Interviewer: The target is a carrier domain-containing protein from Actinomycetes.

Target sequence: MTAPWDSAFESILRSVLRTLSDAEPLRADLELAAAGLDSMASVELLLMLEETYGVEIPDELLQPVTFATAGSLWQAVSGLPSAEPRA

Starting minibinder sequence: SARERAEREFRREWNSLLERFKKILREKGLGEPEDLPKLFPAEKLLRERMRIKREYLRAVEEGGEEVEEILRRKREEMREVEEEILEALRRV

Computed backbone of the complex, before any changes:
Amino acid sequence: MTAPWDSAFESILRSVLRTLSDAEPLRADLELAAAGLDSMASVELLLMLEETYGVEIPDELLQPVTFATAGSLWQAVSGLPSAEPRA
Amino acid sequence: SARERAEREFRREWNSLLERFKKILREKGLGEPEDLPKLFPAEKLLRERMRIKREYLRAVEEGGEEVEEILRRKREEMREVEEEILEALRRV
């Protein structure tokens, strides 16, 4: 097991990266734009991540560099506090 | 349960809103990754929608004497925010 994220994150990413085949590994250094991420997919991805993990992504992180790779996106999301108590 | 029914309703409404959102993006040609900062006003309102949804679900769980009025008001707030989201995006 080499991915830093869980299966929920991977499923979400694959759902918006339409050019990524099921056979291709989702590597942390995968450049998301090269895999087909555009502004529409970025907004969709962000909203799915916020809902799934219960986080609010701050304005300072809503930049292209945050969405550059799968790893940079996971680091941004996994470092955020929960937007509401779940437990 | 009431919470589970509310969550299913919100998911359907979300999918509908998302499709309308995507249509506006296509109409305005805002498909490139570099366009993401232009979407911040709409994204901030989407975050507000999530907050209202969270408050609605909490009220469903807690119940109480005035719960029906609280839920009605939150639903109205949701509709208003959804309209603002689409208007904000159209102005981009």

All structures and binding effects discussed here are predicted by a model, and none is an experimental measurement.

What does R54I do in the binder's second helix?

Designer: It is predicted to be harmful. A long, positive side chain becomes branched and hydrophobic, but neither design has a reliable placement on the target, so contacts cannot explain why. The starting design remains the running best.

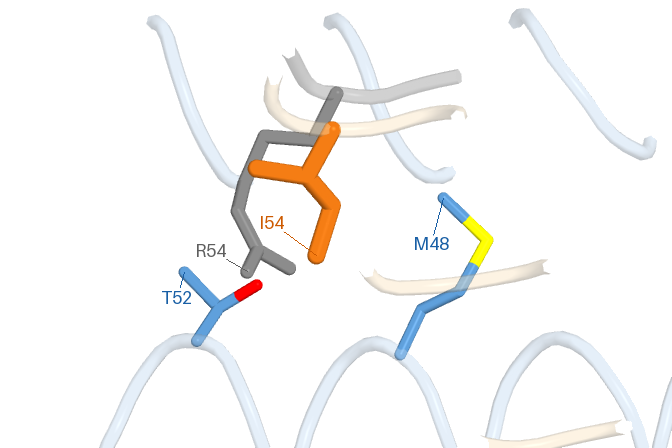
R54I near target Met48 and Thr52, with the old binder overlaid on the new pose, the old side chain gray, the new one orange and target residues blue. Throughout, dashed lines are the polar contacts of just the one model drawn; the text counts only contacts that most of the models share.

Interviewer: What about R54K together with D35N, in the same helix?

Designer: The variant is about as likely to bind as the start, by the model. Position 54 stays positive and position 35 loses its negative charge. The pose is still uncertain, and neither mutation is kept.

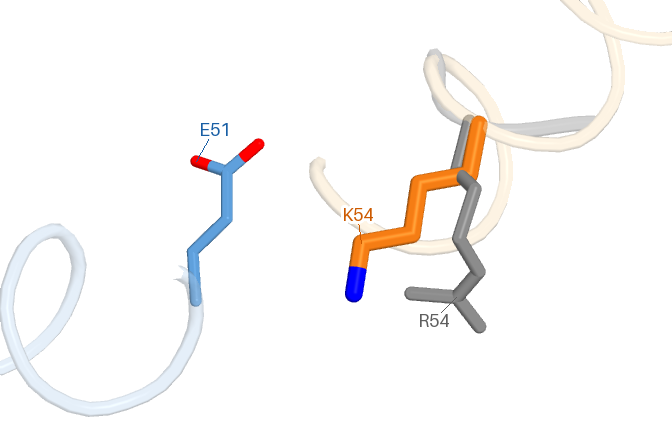
R54K near target Glu51, with the old binder overlaid on the new pose.

Interviewer: And L30K in the binder's loop, with K44Y in helix 2?

Designer: The pair is predicted to be harmful and is dropped. The loop gains a charge and the helix trades one for an aromatic ring, but without a dependable pose there is no structural explanation.

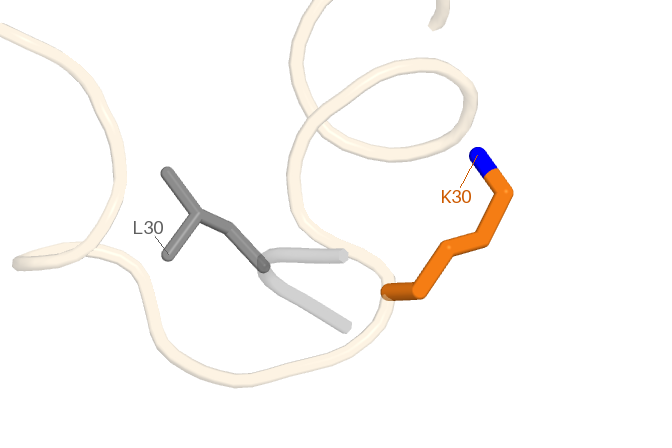
L30K, with the old binder overlaid on the new pose and no target residue close enough to draw.

Interviewer: How does L18K in helix 1 fare?

Designer: This variant is more likely to bind, by the model, and becomes the running best. A credible pose appears, with binder Lys18 resting against target Met40 and Glu44 and forming a salt bridge to Glu44. Lysine probably suits this spot because its hydrocarbon stem can pack while its tip pairs with the acid, despite the target's positive Arg18 nearby.

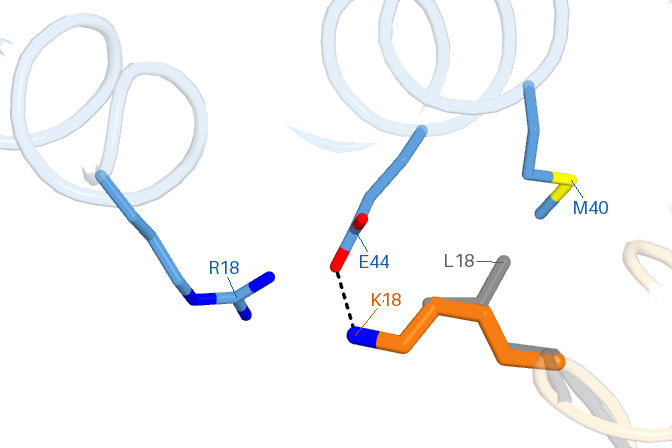
L18K near target Arg18, Met40 and Glu44, with the old binder overlaid on the new pose.

Interviewer: With Lys18 in place, what comes of L46Y in helix 2?

Designer: It is predicted to be very harmful. Binder Leu46 lies against target Leu47, whereas the tyrosine variant has no trustworthy pose. The larger, polar-tipped ring may fit that hydrophobic contact poorly, and leucine stays.

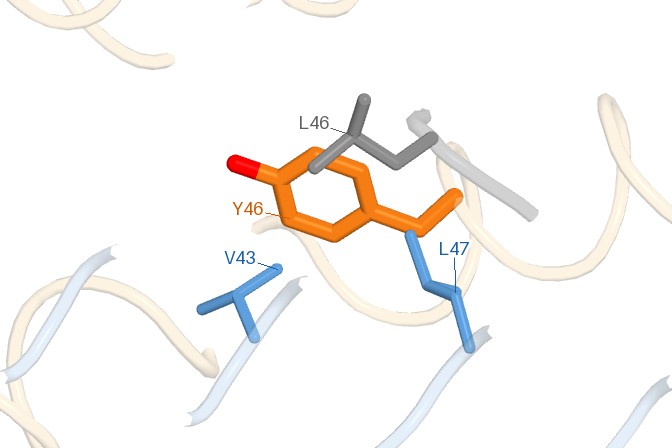
L46Y beside target Val43 and Leu47.

Interviewer: And R47P, one position along?

Designer: The binder is far less likely to bind, by the model, so it keeps Arg47. That arginine forms salt bridges with target Glu50 and Glu56 and a hydrogen bond to the backbone of target Ile57. With proline, the pose becomes uncertain, plausibly because it supplies none of these and also disrupts helices.

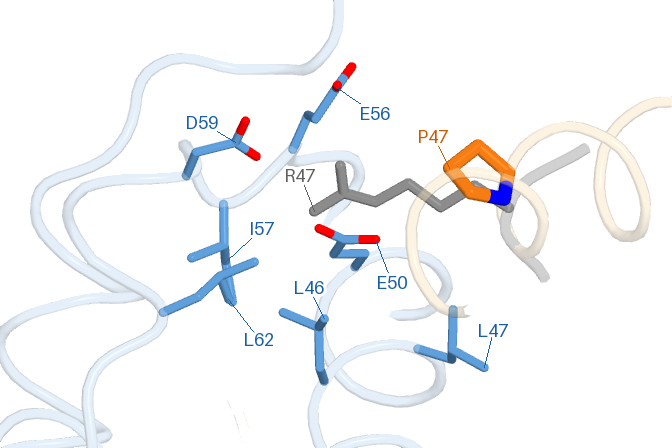
R47P overlaid on the earlier pose, near target residues including Glu50, Glu56 and Ile57.

Interviewer: What happens with P33L and F40K, both in helix 2?

Designer: Together they are predicted to be very helpful, and both enter the running best. Binder Pro33 only grazes the target, while Leu33 settles against target Pro64 and Phe67. Binder Lys40 keeps phenylalanine's contact with target Leu62 and adds Asp59, although binder Lys44 loses its salt bridge to that aspartate. Fuller hydrophobic packing and a positive charge near an acid could both contribute, and their effects cannot be separated.

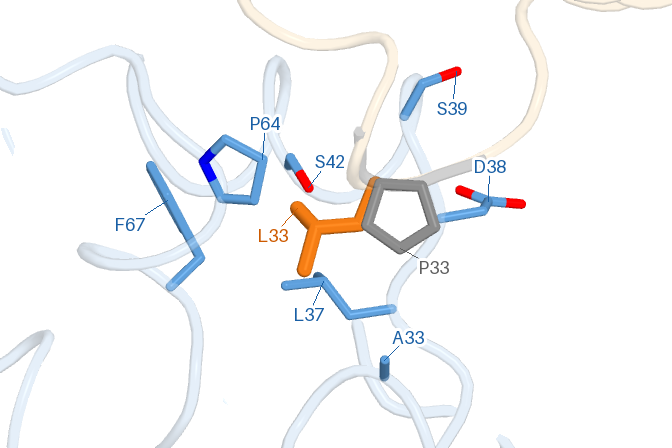
P33L among target residues including Leu37, Pro64 and Phe67.

Interviewer: Back in helix 1, what does K18H do?

Designer: It is predicted to be strongly harmful and is discarded. Histidine touches target Met40 and Ala41 but loses the Glu44 salt bridge, and binder Trp14 and Lys22 come off Met40. A shorter, mostly neutral side chain seems unable to replace lysine's reach and charge.

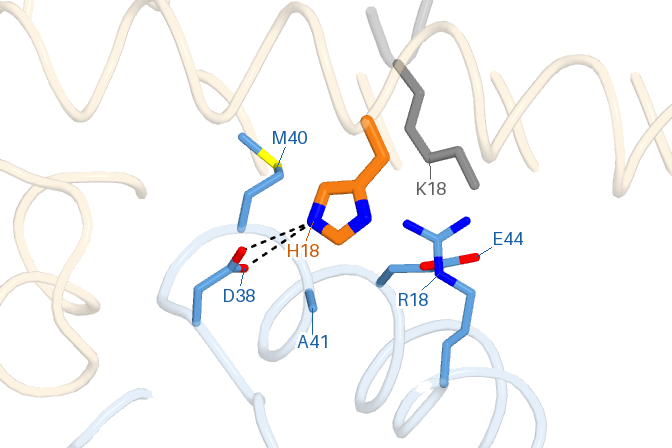
K18H near target residues including Met40, Ala41 and Glu44.

Interviewer: How about L33Y with E43G, in helix 2?

Designer: This variant is much less likely to bind, by the model, and is set aside. Binder Tyr33 retains leucine's packing partners and adds hydrogen bonds to the target backbone at Pro64, Phe67 and Ala68. Binder Gly43, however, gives up contact with target Val43 and Leu46 and may loosen the helix. Either mutation could be responsible.

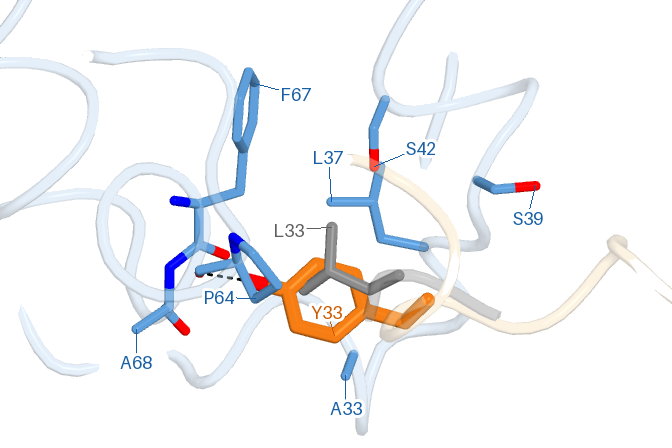
L33Y near target residues including Pro64, Phe67 and Ala68.

Interviewer: And L33H with L46A?

Designer: That combination is predicted to be very harmful, so both leucines stay. Binder His33 hydrogen-bonds to the backbone of target Phe67, and Ala46 still touches target Leu47, but binder Arg47 loses its bond to target Ile57. A polar ring on a hydrophobic patch may be costly, as may alanine's smaller surface.

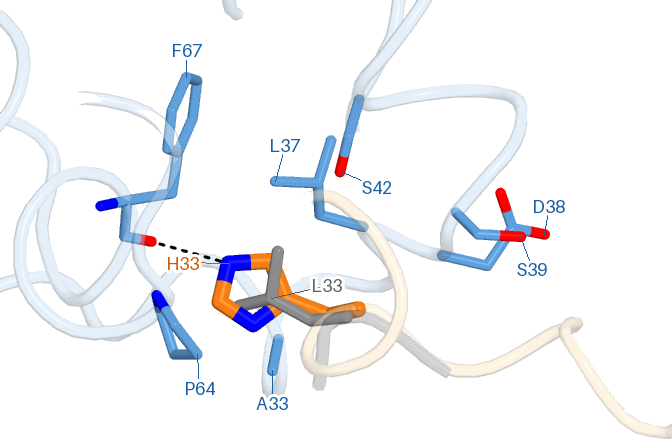
L33H near target residues including Leu37, Pro64 and Phe67.

Interviewer: What is the result of K18Y?

Designer: It leaves the binder less likely to bind, by the model. Tyrosine lies against target Met40, Ala41 and Glu44 but cannot make a salt bridge. This suggests that packing alone does not replace the charge of lysine, which is retained.

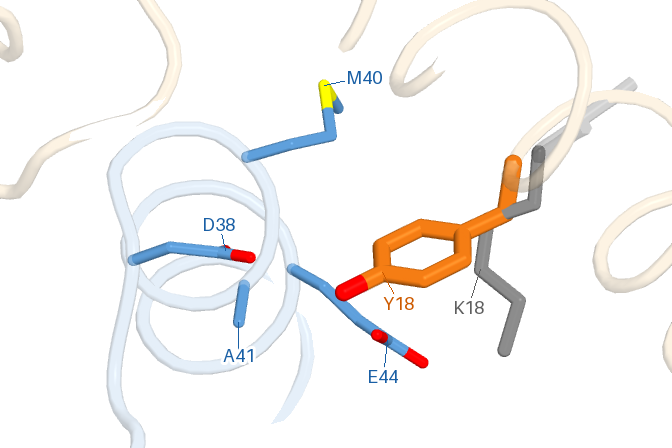
K18Y beside target Asp38, Met40, Ala41 and Glu44.

Interviewer: And L25Y, further along helix 1?

Designer: The mutation is predicted to be highly harmful and is not kept. Tyrosine preserves leucine's contact with target Met40 and adds a hydrogen bond to target Asp38, but binder Gly31 loses one to target Ser39. Accommodating the ring may disturb the neighboring loop.

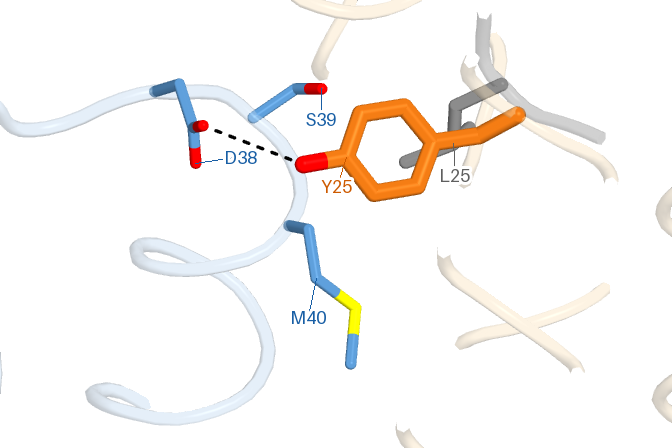
L25Y beside target Asp38, Ser39 and Met40.

Interviewer: What does L33W do by itself?

Designer: By the model, the variant is less likely to bind. Tryptophan spreads beyond target Pro64 and Phe67 to Ala33, Leu37, Asp38 and Ala68, while binder Leu39 loses contact with target Ser39. Its bulk may shift the helix, so touching more need not mean fitting better. Leucine stays.

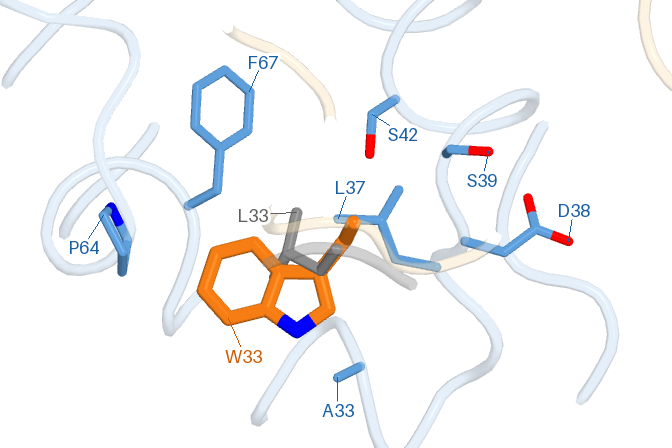
L33W among target residues including Ala33, Leu37, Pro64 and Phe67.

Interviewer: What about A6H in helix 1, with E32G in the loop?

Designer: They are predicted to be harmless, without improving on the running best. Binder position 6 has no lasting target contact either way, and position 32 only skims the surface around target Ser39. Binder Leu33 shifts from target Pro64 and Phe67 to Asp38, and the contacts do not explain why that is tolerated. Neither mutation is carried forward.

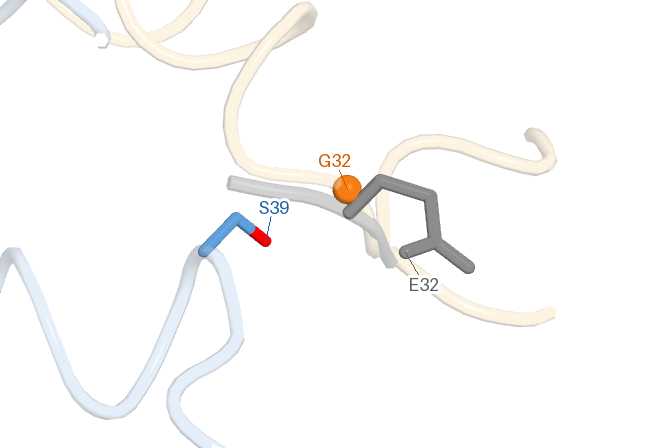
E32G beside target Ser39.

Interviewer: And G31K, in the same loop?

Designer: This one is predicted to be harmful, so glycine remains. The backbone of binder Gly31 hydrogen-bonds with target Ser39, whereas Lys31 makes no stable contact. Binder Lys18 also switches its salt bridge from target Glu44 to Asp38, and binder Lys22 and Leu25 leave target Met40. Glycine probably allows a close approach that a side chain obstructs.

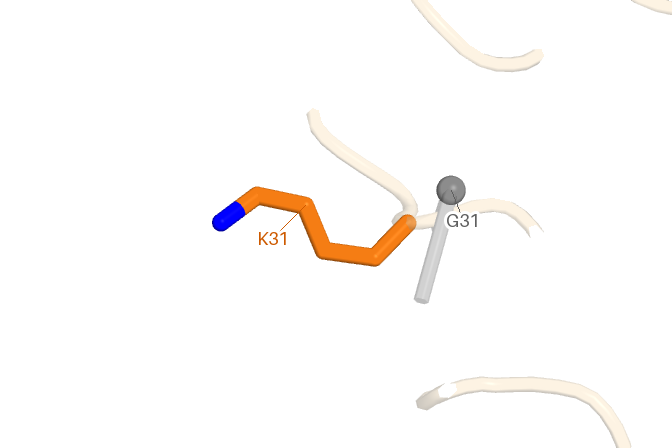
G31K, with the old binder overlaid on the new pose and no target residue close enough to draw.

Interviewer: How do K18A in helix 1 and E34V in helix 2 fare together?

Designer: The variant is far less likely to bind, by the model, and is dropped. Binder Ala18 loses the salt bridge to target Glu44 and scarcely reaches Met40. Position 34 only brushes target Pro64 before and after, while binder Leu33 loses its contact there. Losing lysine is a plausible cause, given the other substitutions at 18, though valine may contribute.

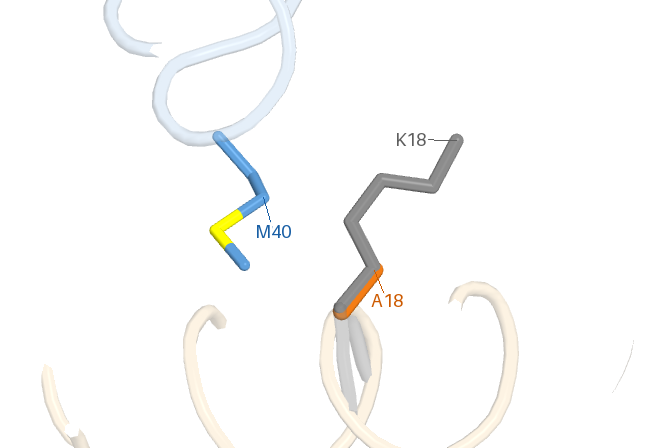
K18A near target Met40, with the old binder overlaid on the new pose.

Interviewer: What does E43I do in helix 2?

Designer: It is predicted to be very helpful and gives the new running best. Binder Glu43 rests against target Val43 and Leu46, with its negative charge close to target Glu50. Isoleucine keeps both packing partners, probably matching their hydrophobic surface better while removing the repulsion. Binder Lys40 also gains a hydrogen bond to the backbone of target Asp59.

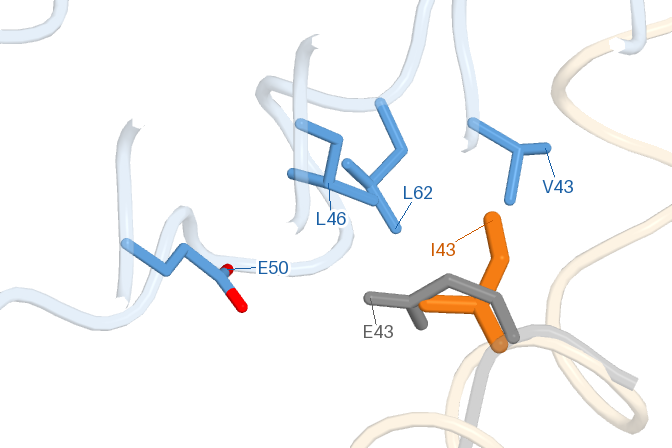
E43I among target Val43, Leu46, Glu50 and Leu62.

Interviewer: And E32G alone, on that background?

Designer: It is predicted to be harmless but brings no clear gain, so it is not adopted. Either residue makes only glancing contact with target Asp38 and Ser39, which may explain the tolerance, although binder Ile43 loses its contact with target Leu46.

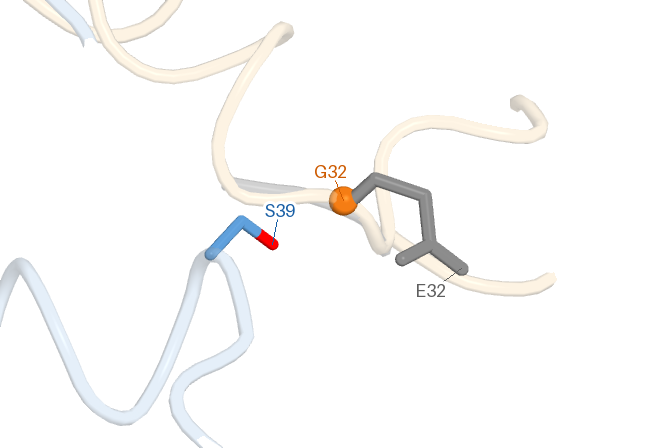
E32G beside target Ser39.

Interviewer: What about G64E, in the loop after helix 2?

Designer: The variant is less likely to bind, by the model, and glycine stays. Neither residue holds a target contact, and binder Arg54 gains packing against target Glu51, so the contacts do not account for the decline. The turn may need glycine's flexibility.

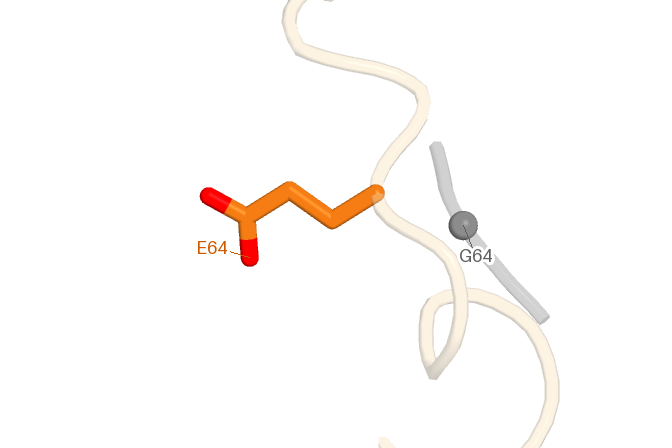
G64E, with no target residue close enough to draw.

Interviewer: Which design comes out best overall?

Designer: The one carrying L18K, P33L, F40K and E43I. It is far more likely to bind than the start, by the model, and its interface is predicted with confidence.

Its sequence: SARERAEREFRREWNSLKERFKKILREKGLGELEDLPKLKPAIKLLRERMRIKREYLRAVEEGGEEVEEILRRKREEMREVEEEILEALRRV

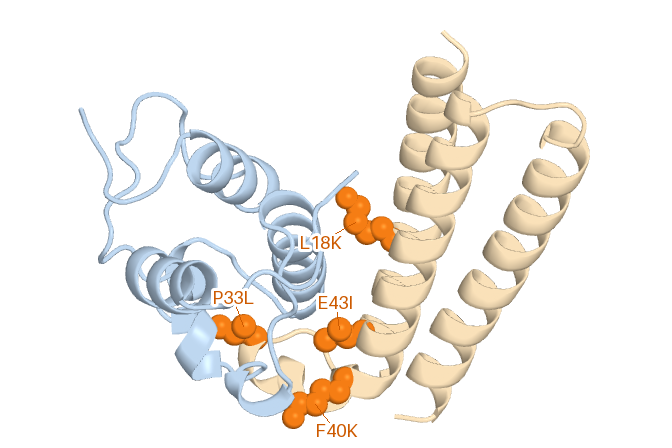
The whole final complex, with the target pale blue, the binder pale orange and side chains that differ from the start as orange spheres.

Interviewer: What does this target want from a binder?

Designer: The predictions favor hydrophobic packing bordered by positive charges. In helix 1, binder Trp14, Phe21, Lys22 and Leu25 gather around target Met40, and position 18 does best as a lysine that also pairs with target Glu44. In the loop, binder Leu30 and Gly31 offer backbone hydrogen bonds to target Ser39.

Along helix 2, they favor medium-sized aliphatic side chains: binder Leu33 against target Leu37, Pro64 and Phe67, binder Ile43 against target Val43 and Leu46, and binder Leu46 against target Leu47. Binder Leu36 and Pro37 extend that packing around target Leu62 and Pro64. Long, positive side chains meet the target's acids, with binder Lys40 at Asp59, Arg47 at Glu50 and Glu56, and Arg54 at Glu51.

The predictions disfavor replacing the binder's leucines at 25, 33 or 46 with large aromatics, even where these add contacts. They also argue against an uncharged residue at 18, an acid at 43, proline at 47, and charged replacements for the loop glycines at 31 and 64.